Student: The target is an S24 family peptidase from an unclassified Nonomuraea, possibly just one domain of it.

Target sequence: MRVRVEGDSMRPGLLPGDWLLVRRSVPIRPGDVVVARLPGDPSRLIVKRAAWQGEDGWWLESDNQRASGRRDSWDFGPVTDVVGRVVLRYWPPRCHSPRRHSSRGHSPRRRAR

Starting nanobody binder, numbered sequentially: QVQLQESGGGLVQAGGSLRLSCAASGSLSDLNMVGWYRQAPGKLRELVAAIIKSGKTGYADSVKGRFTISRDNAKNTVYLQMNSLKAEDTAVYYCNARRREGDYTIDYWGQGTQVTVSS

Structure prediction before any mutation:
């Protein structure tokens, strides 16, 4: 599954416009970056760090607390609908040397904030 | 501005209990989340238990069934009841509170209280 990052909640590690490869149906561990469905609006995807698993689901936190915008467990509590683990940020390149071949973008079916 | 003061730490034998208190100088009802973190030497700080504005609570797997977080808004105090303590629970325990302000979240931290579990 491929998703594009929207918003600033996972700065500085993930930036808006970053493309992520998400593996579904894998074990989630504390510290993993995950994609989940927003509680109360399951058509919306979020990208957060899994802090720990509680009885009622995972507690997810934004890496950038300045931009969390009520899109983590600080606002909505634990999350049960975790889609998968982010295994790779594959585009764009993060190098100050532009001589490297740029990664080609893809049109993912999904976006996450 | 909120200031947090932990109390209730100390030395306890394995299998024993302690109750930590976190007294706040401001209203707890204005905070998005209040939680307890712990940090053992050489380890990363970890969230142990939290209570959010709605009253929902959550616990790390390592403490589930043994620890209970609660909040008394009239006393502006959050408690962590720790039962069946184990050596691996030895850490400095920090009270943390988070409040959204404009475009960002403000963290408030207590000074920490040492919990030591002896065999």

All structures and binding outcomes here are computed predictions, not laboratory measurements.

The first candidate swaps R to G at position 98 and D to P at 103, both in the binder's CDR3. Does that raise, lower or preserve predicted binding?

Tutor: It lowers it sharply, and no reliable complex emerges. In the starting design, which stays the baseline, R98 forms a salt bridge with target E61 and lies against target W74. Glycine can do neither. D103 only grazes target R66 and A67, though proline could also distort the loop.

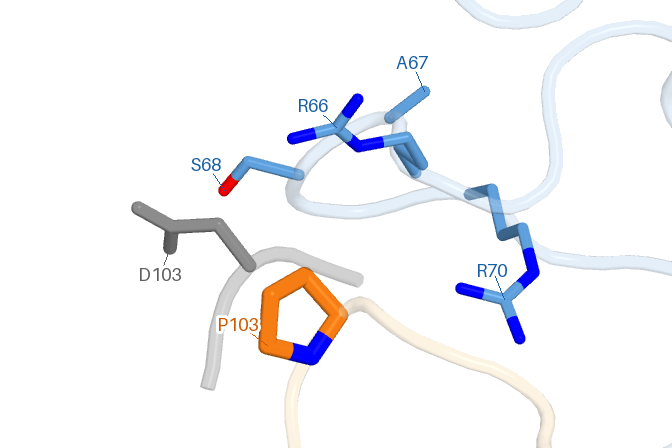
D to P at 103 near target R66, A67, S68 and R70, with the old side chain gray, the new one orange and target residues blue. Only one of the repeated predictions is pictured each time, with dashes for its possible hydrogen bonds; the text goes by what most predictions agree on, which may be fewer bonds.

Student: Does swapping M to N at 33 in CDR1 and G to S at 58 in CDR2 reduce predicted binding?

Tutor: No, it increases it, making this the baseline. M33 rests against target W74, whereas N33's amide hydrogen-bonds to that residue's backbone. G58 hardly reaches target W52 and W59, but S58 packs against both and hydrogen-bonds to W52. Binder L47 and A50 also gain contact with W74, and binder A60 with W52. Either swap, or both, may seat these tryptophans better.

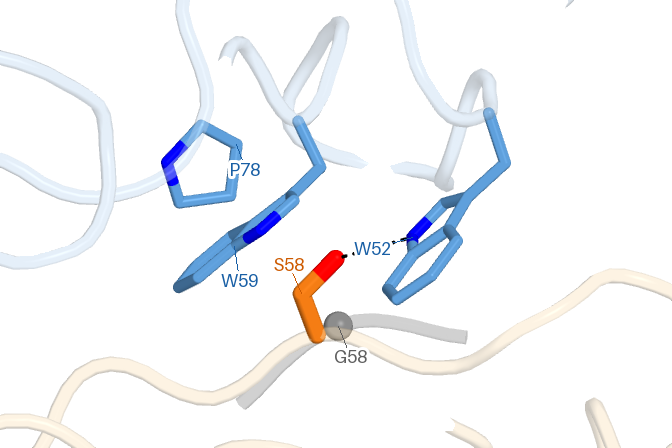
G to S at 58, with target W52, W59 and P78.

Student: Is a candidate with S to G at 58 and T to A at 105 worth pursuing?

Tutor: No, it is predicted to bind worse. Both swaps remove a hydroxyl: S58 gives up its hydrogen bond to target W52 and most of its packing, while T105, in CDR3, loses a hydrogen bond to target R70. The alanine merely brushes target Q65. Both losses may contribute.

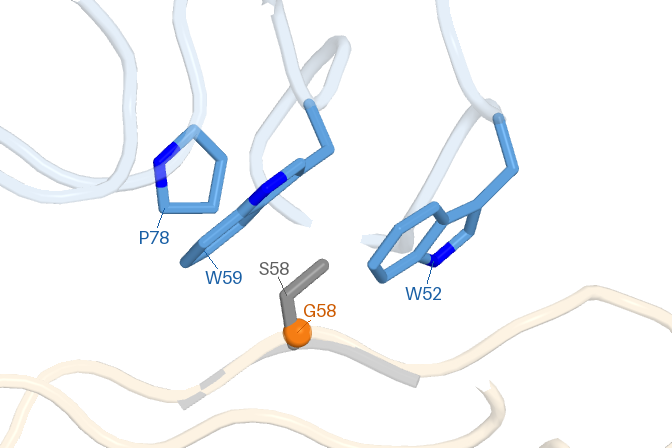
S to G at 58, beside target W52, W59 and P78.

Student: Following I to N at 52 and R to Y at 100, how does the binder compare with the baseline?

Tutor: Its predicted binding is far worse, with no dependable pose. Binder I52, in CDR2, nestles against target W59, W74 and F76, an aromatic patch that probably suits polar asparagine poorly. Tyrosine also cannot replace R100's salt bridge to target D75, although it removes a positive charge near target R70.

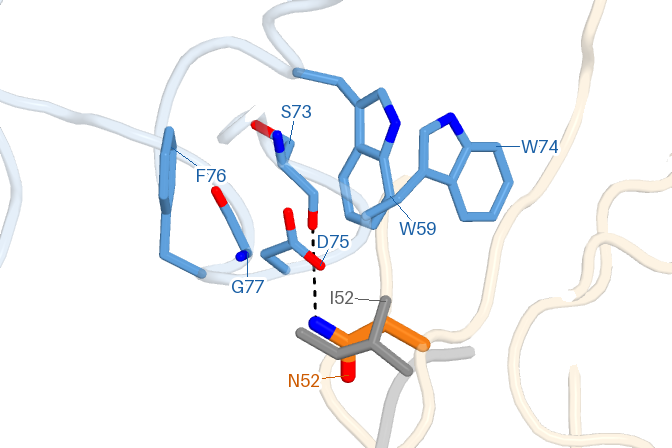
I to N at 52, with target W59 and S73 through G77.

Student: Do you expect the target to be bound less tightly after G to Q at 35 and I to Y at 51?

Tutor: Yes, much less tightly, and the binder has no convincing placement. Both original residues only skim target W74, so lost contacts explain little. The larger replacements may crowd the interface or disturb the nanobody's fold.

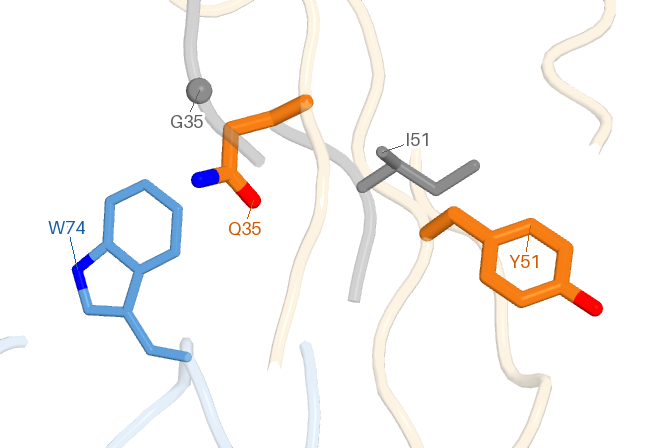
G to Q at 35 and I to Y at 51, near target W74.

Student: With A to E at 50 and T to D at 57, does the modelled binder hold on as well as before?

Tutor: No, far less well, without a trustworthy pose. Binder A50 fits against target W59 and W74, where glutamate would plausibly bury a charge among aromatic rings. T57 has only a glancing contact with target P78, but its swap adds another negative charge to CDR2.

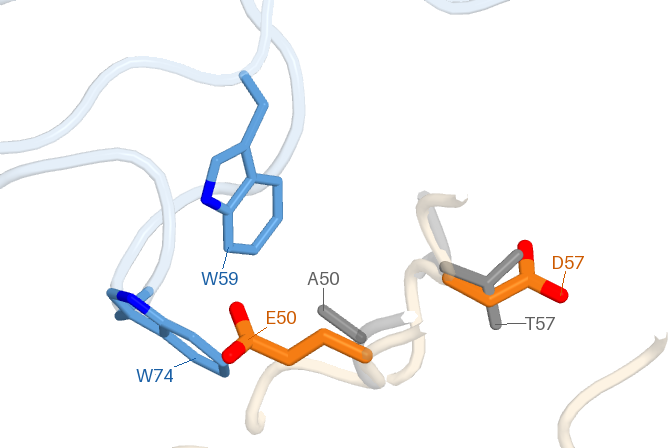
A to E at 50 and T to D at 57, overlaid on the earlier pose with target W59 and W74.

Student: What do Y to A at 59 and R to Y at 99 do to predicted binding?

Tutor: They raise it, and both enter the baseline. The contacts don't explain why. Binder residue 59 hydrogen-bonds to target W52 through its own backbone, which alanine does just as tyrosine does. Neither residue at 99 touches the target consistently.

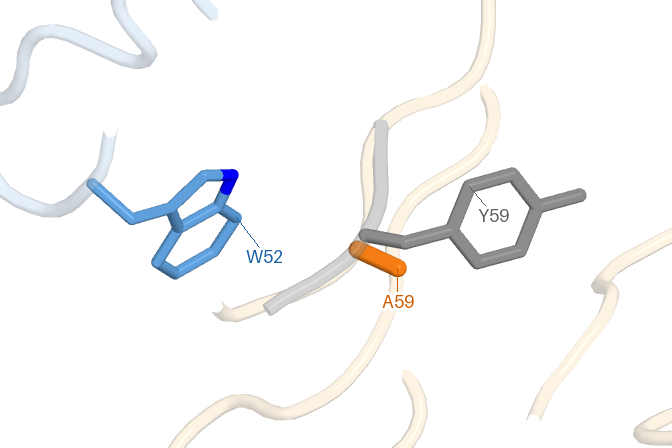
Y to A at 59, beside target W52.

Student: Does combining V to L at 34 with R to G at 98 reduce predicted binding?

Tutor: Yes, severely, leaving no reliable complex. V34 makes only marginal contact with target W74. R98 lies against that ring and, in this baseline, hydrogen-bonds to target Q65. This second failure with glycine suggests that 98 needs a side chain, though each comes with another swap.

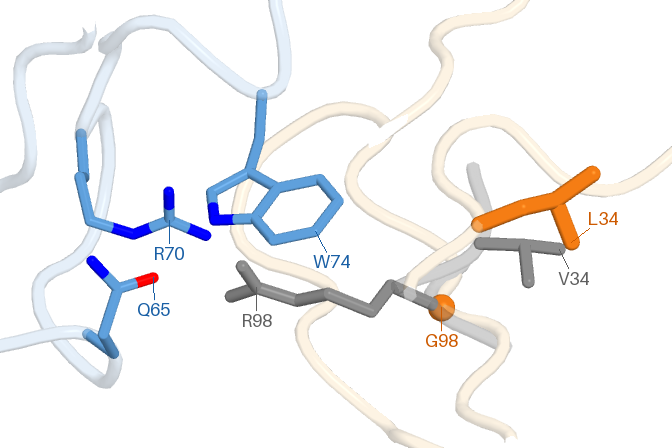
R to G at 98 and V to L at 34, overlaid on the earlier pose with target Q65, R70 and W74.

Student: Is I to L at 51 with R to I at 98 worth pursuing?

Tutor: No, the prediction is weaker binding. I98 keeps the packing on target W74 but cannot hydrogen-bond to target Q65, and binder R100 loses its bond to the backbone of target R70. L51 also loses a faint contact with W74. Removing R98's charge from beside R70 evidently doesn't compensate.

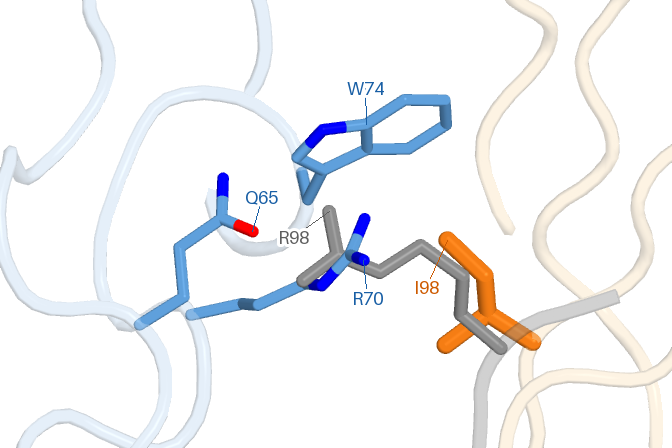
R to I at 98, with target Q65, R70 and W74.

Student: How does A to F at 50 with T to Y at 57 compare with the baseline?

Tutor: It is expected to bind far worse, and no credible pose appears. Phenylalanine might seem a natural partner for target W59 and W74, but A50 already touches both, so there may be no room for a ring. Tyrosine adds further bulk where T57 just grazes target P78.

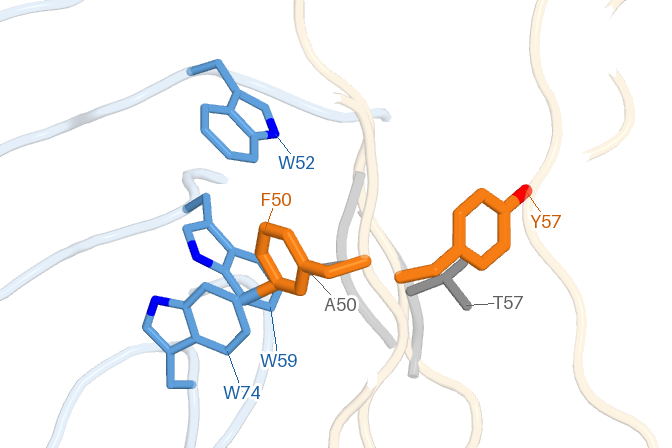
A to F at 50 and T to Y at 57, with target W52, W59 and W74.

Student: Will the modelled grip be looser after I to H at 52 and A to D at 59?

Tutor: Yes, much looser, with no settled placement. Binder I52 presses against target W74 and F76, and histidine's flat, polar ring probably fits there less well. Aspartate could in principle keep the backbone bond from 59 to target W52, but brings a charge alongside it.

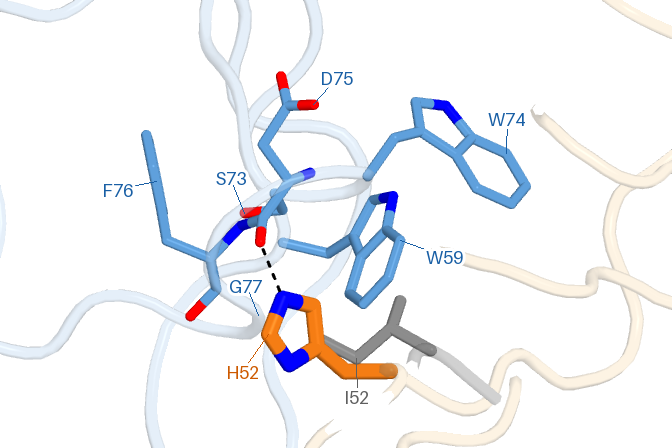
I to H at 52, with target W59 and S73 through G77.

Student: With V to M at 34 and S to Y at 58, does the binder hold on just as well?

Tutor: No, it is predicted to hold far less well. M34, like valine, scarcely meets target W74. Y58 packs against target W52, W59 and P78, but lacks serine's hydrogen bond to W52. Elsewhere, binder Y37 gains a bond to target E61 and binder L47 reaches W59. However, binder I52 leaves target F76, binder K56 leaves P78, and binder A59 loses its backbone bond. The large ring may shift CDR2 out of place.

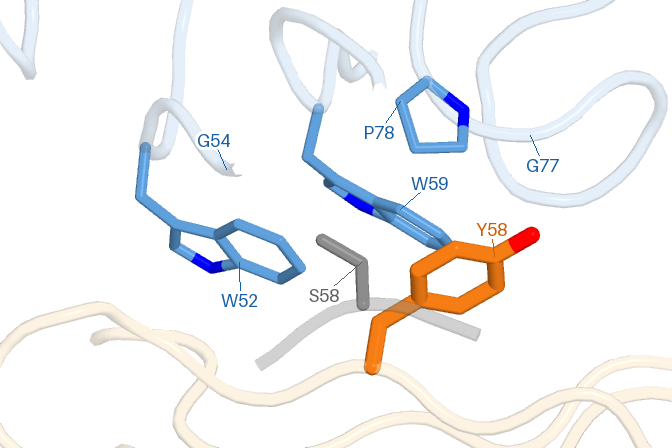
S to Y at 58, with target W52, G54, W59, G77 and P78.

Student: Do N to P at 32 and V to F at 34 raise, lower or preserve predicted binding?

Tutor: They raise it, giving a new baseline. Residue 32 has no steady target contact either way, and 34 still only skims target W74. The gains appear at binder R100, which adds a hydrogen bond to target Q65, packing on R70 and a salt bridge to D72. Binder R98 also no longer sits close to R70's like charge. The CDR1 swaps may help indirectly by positioning CDR3.

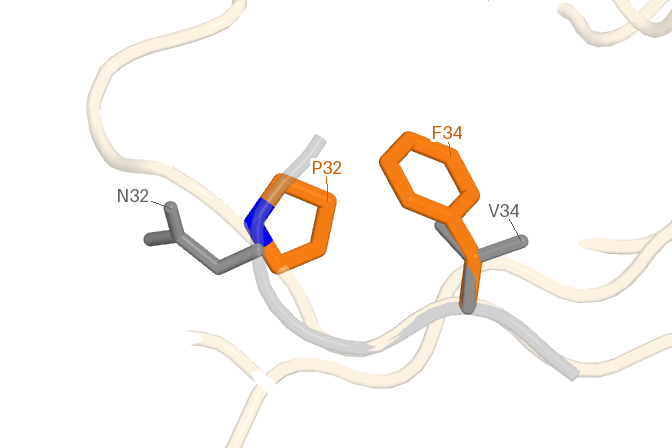
V to F at 34 and N to P at 32, with no target residue close enough to draw.

Student: Does P to A at 32 with A to Y at 59 reduce predicted binding?

Tutor: Yes, it does. Residue 32 remains off the target, and 59 keeps its backbone bond to target W52. Yet binder R100 loses its Q65 bond and R70 packing, binder I52 loses target F76, and R98 again approaches R70. Proline's rigidity or alanine's small size may support the baseline arrangement, but this pair cannot separate them.

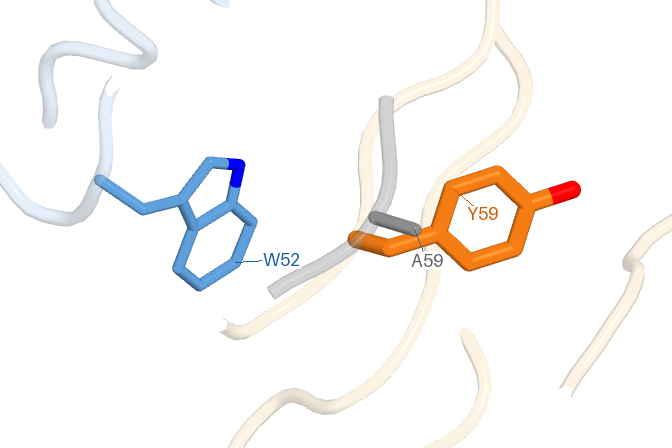
A to Y at 59, beside target W52.

Student: Is R to M at 98 with D to G at 103 worth pursuing?

Tutor: Not for binding, which is predicted to be about the same, so the baseline stays. M98 keeps contact with target W74 but drops target Q65. G103 only brushes the loop where aspartate rests on target S68, and binder Y104 loses a backbone bond to target R70. So R98's hydrogen bond appears dispensable here. A long, flexible chain against W74 may matter more, which would fit the poorer results with glycine and isoleucine.

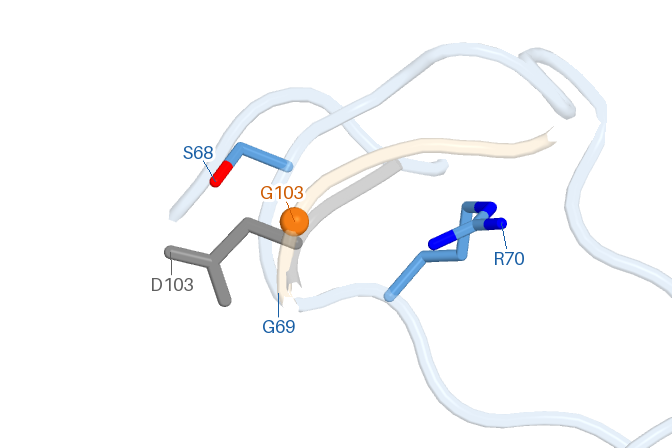
D to G at 103, with target S68, G69 and R70.

Student: Following N to Y at 33 and F to G at 34, how does the binder compare?

Tutor: Predicted binding is far below the baseline, with no clear pose. N33 both touches target W74 and hydrogen-bonds to its backbone, a fit that bulky tyrosine is unlikely to reproduce. F34 hardly contacts the target, but glycine could leave CDR1 poorly supported.

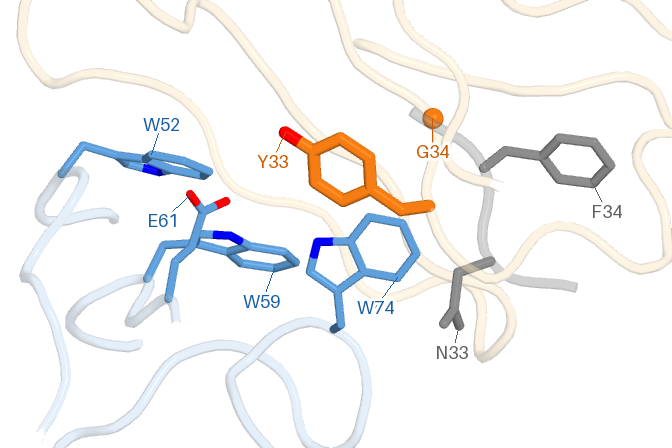
N to Y at 33 and F to G at 34, with target W52, W59, E61 and W74.

Student: Should we expect a weaker hold after I to Y at 52 and T to S at 57?

Tutor: Yes, far weaker, again without a reliable pose. The swap at 57 is mild and affects only a slight contact with target P78, so suspicion falls on binder position 52. Isoleucine fits against target W59, W74 and F76, and candidates with asparagine, histidine or tyrosine there all fare badly, though none changes 52 alone.

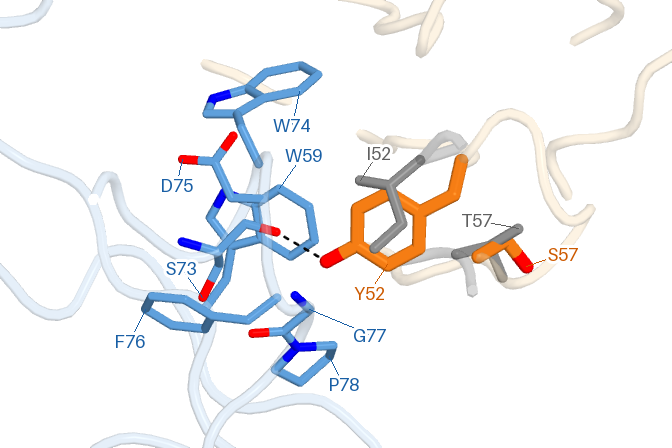
I to Y at 52 and T to S at 57, with target W59 and S73 through P78.

Student: Which design is best overall?

Tutor: The one carrying P32, N33, F34, S58, A59 and Y99. It is predicted to bind far better than the start, with moderate confidence in its interface.

Its sequence: QVQLQESGGGLVQAGGSLRLSCAASGSLSDLPNFGWYRQAPGKLRELVAAIIKSGKTSAADSVKGRFTISRDNAKNTVYLQMNSLKAEDTAVYYCNARYREGDYTIDYWGQGTQVTVSS

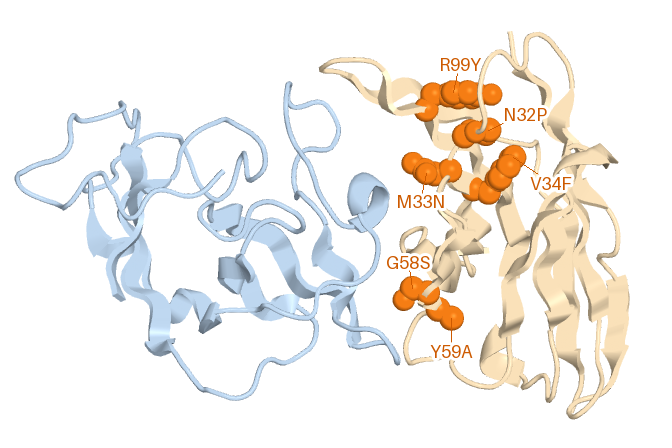
The final complex, with the target pale blue, the binder pale orange and side chains differing from the start as orange spheres.

Student: What does this target want from a binder?

Tutor: The predictions favor a close fit to its aromatic residues W52, W59, W74 and F76. On the binder, that means hydrophobic L47, small A50 and branched I52, with compact hydrogen-bonding side chains at N33 and S58. Position 98 seems to need a long chain against W74, either arginine or methionine.

Beside that patch, they favor polar partners: binder R100 pairs with target D72 and D75, and both R100 and T105 hydrogen-bond to target Q65, with T105 also bonding to R70. P32, F34, A59 and Y99 accompany gains, perhaps indirectly.

They disfavor bulk or charge at 50, polar or aromatic replacements at 52, tyrosine at 33 or 58, glycine at 98, and enlarging 35 and 51 together. Since every candidate pairs two swaps, each single-position preference remains an inference.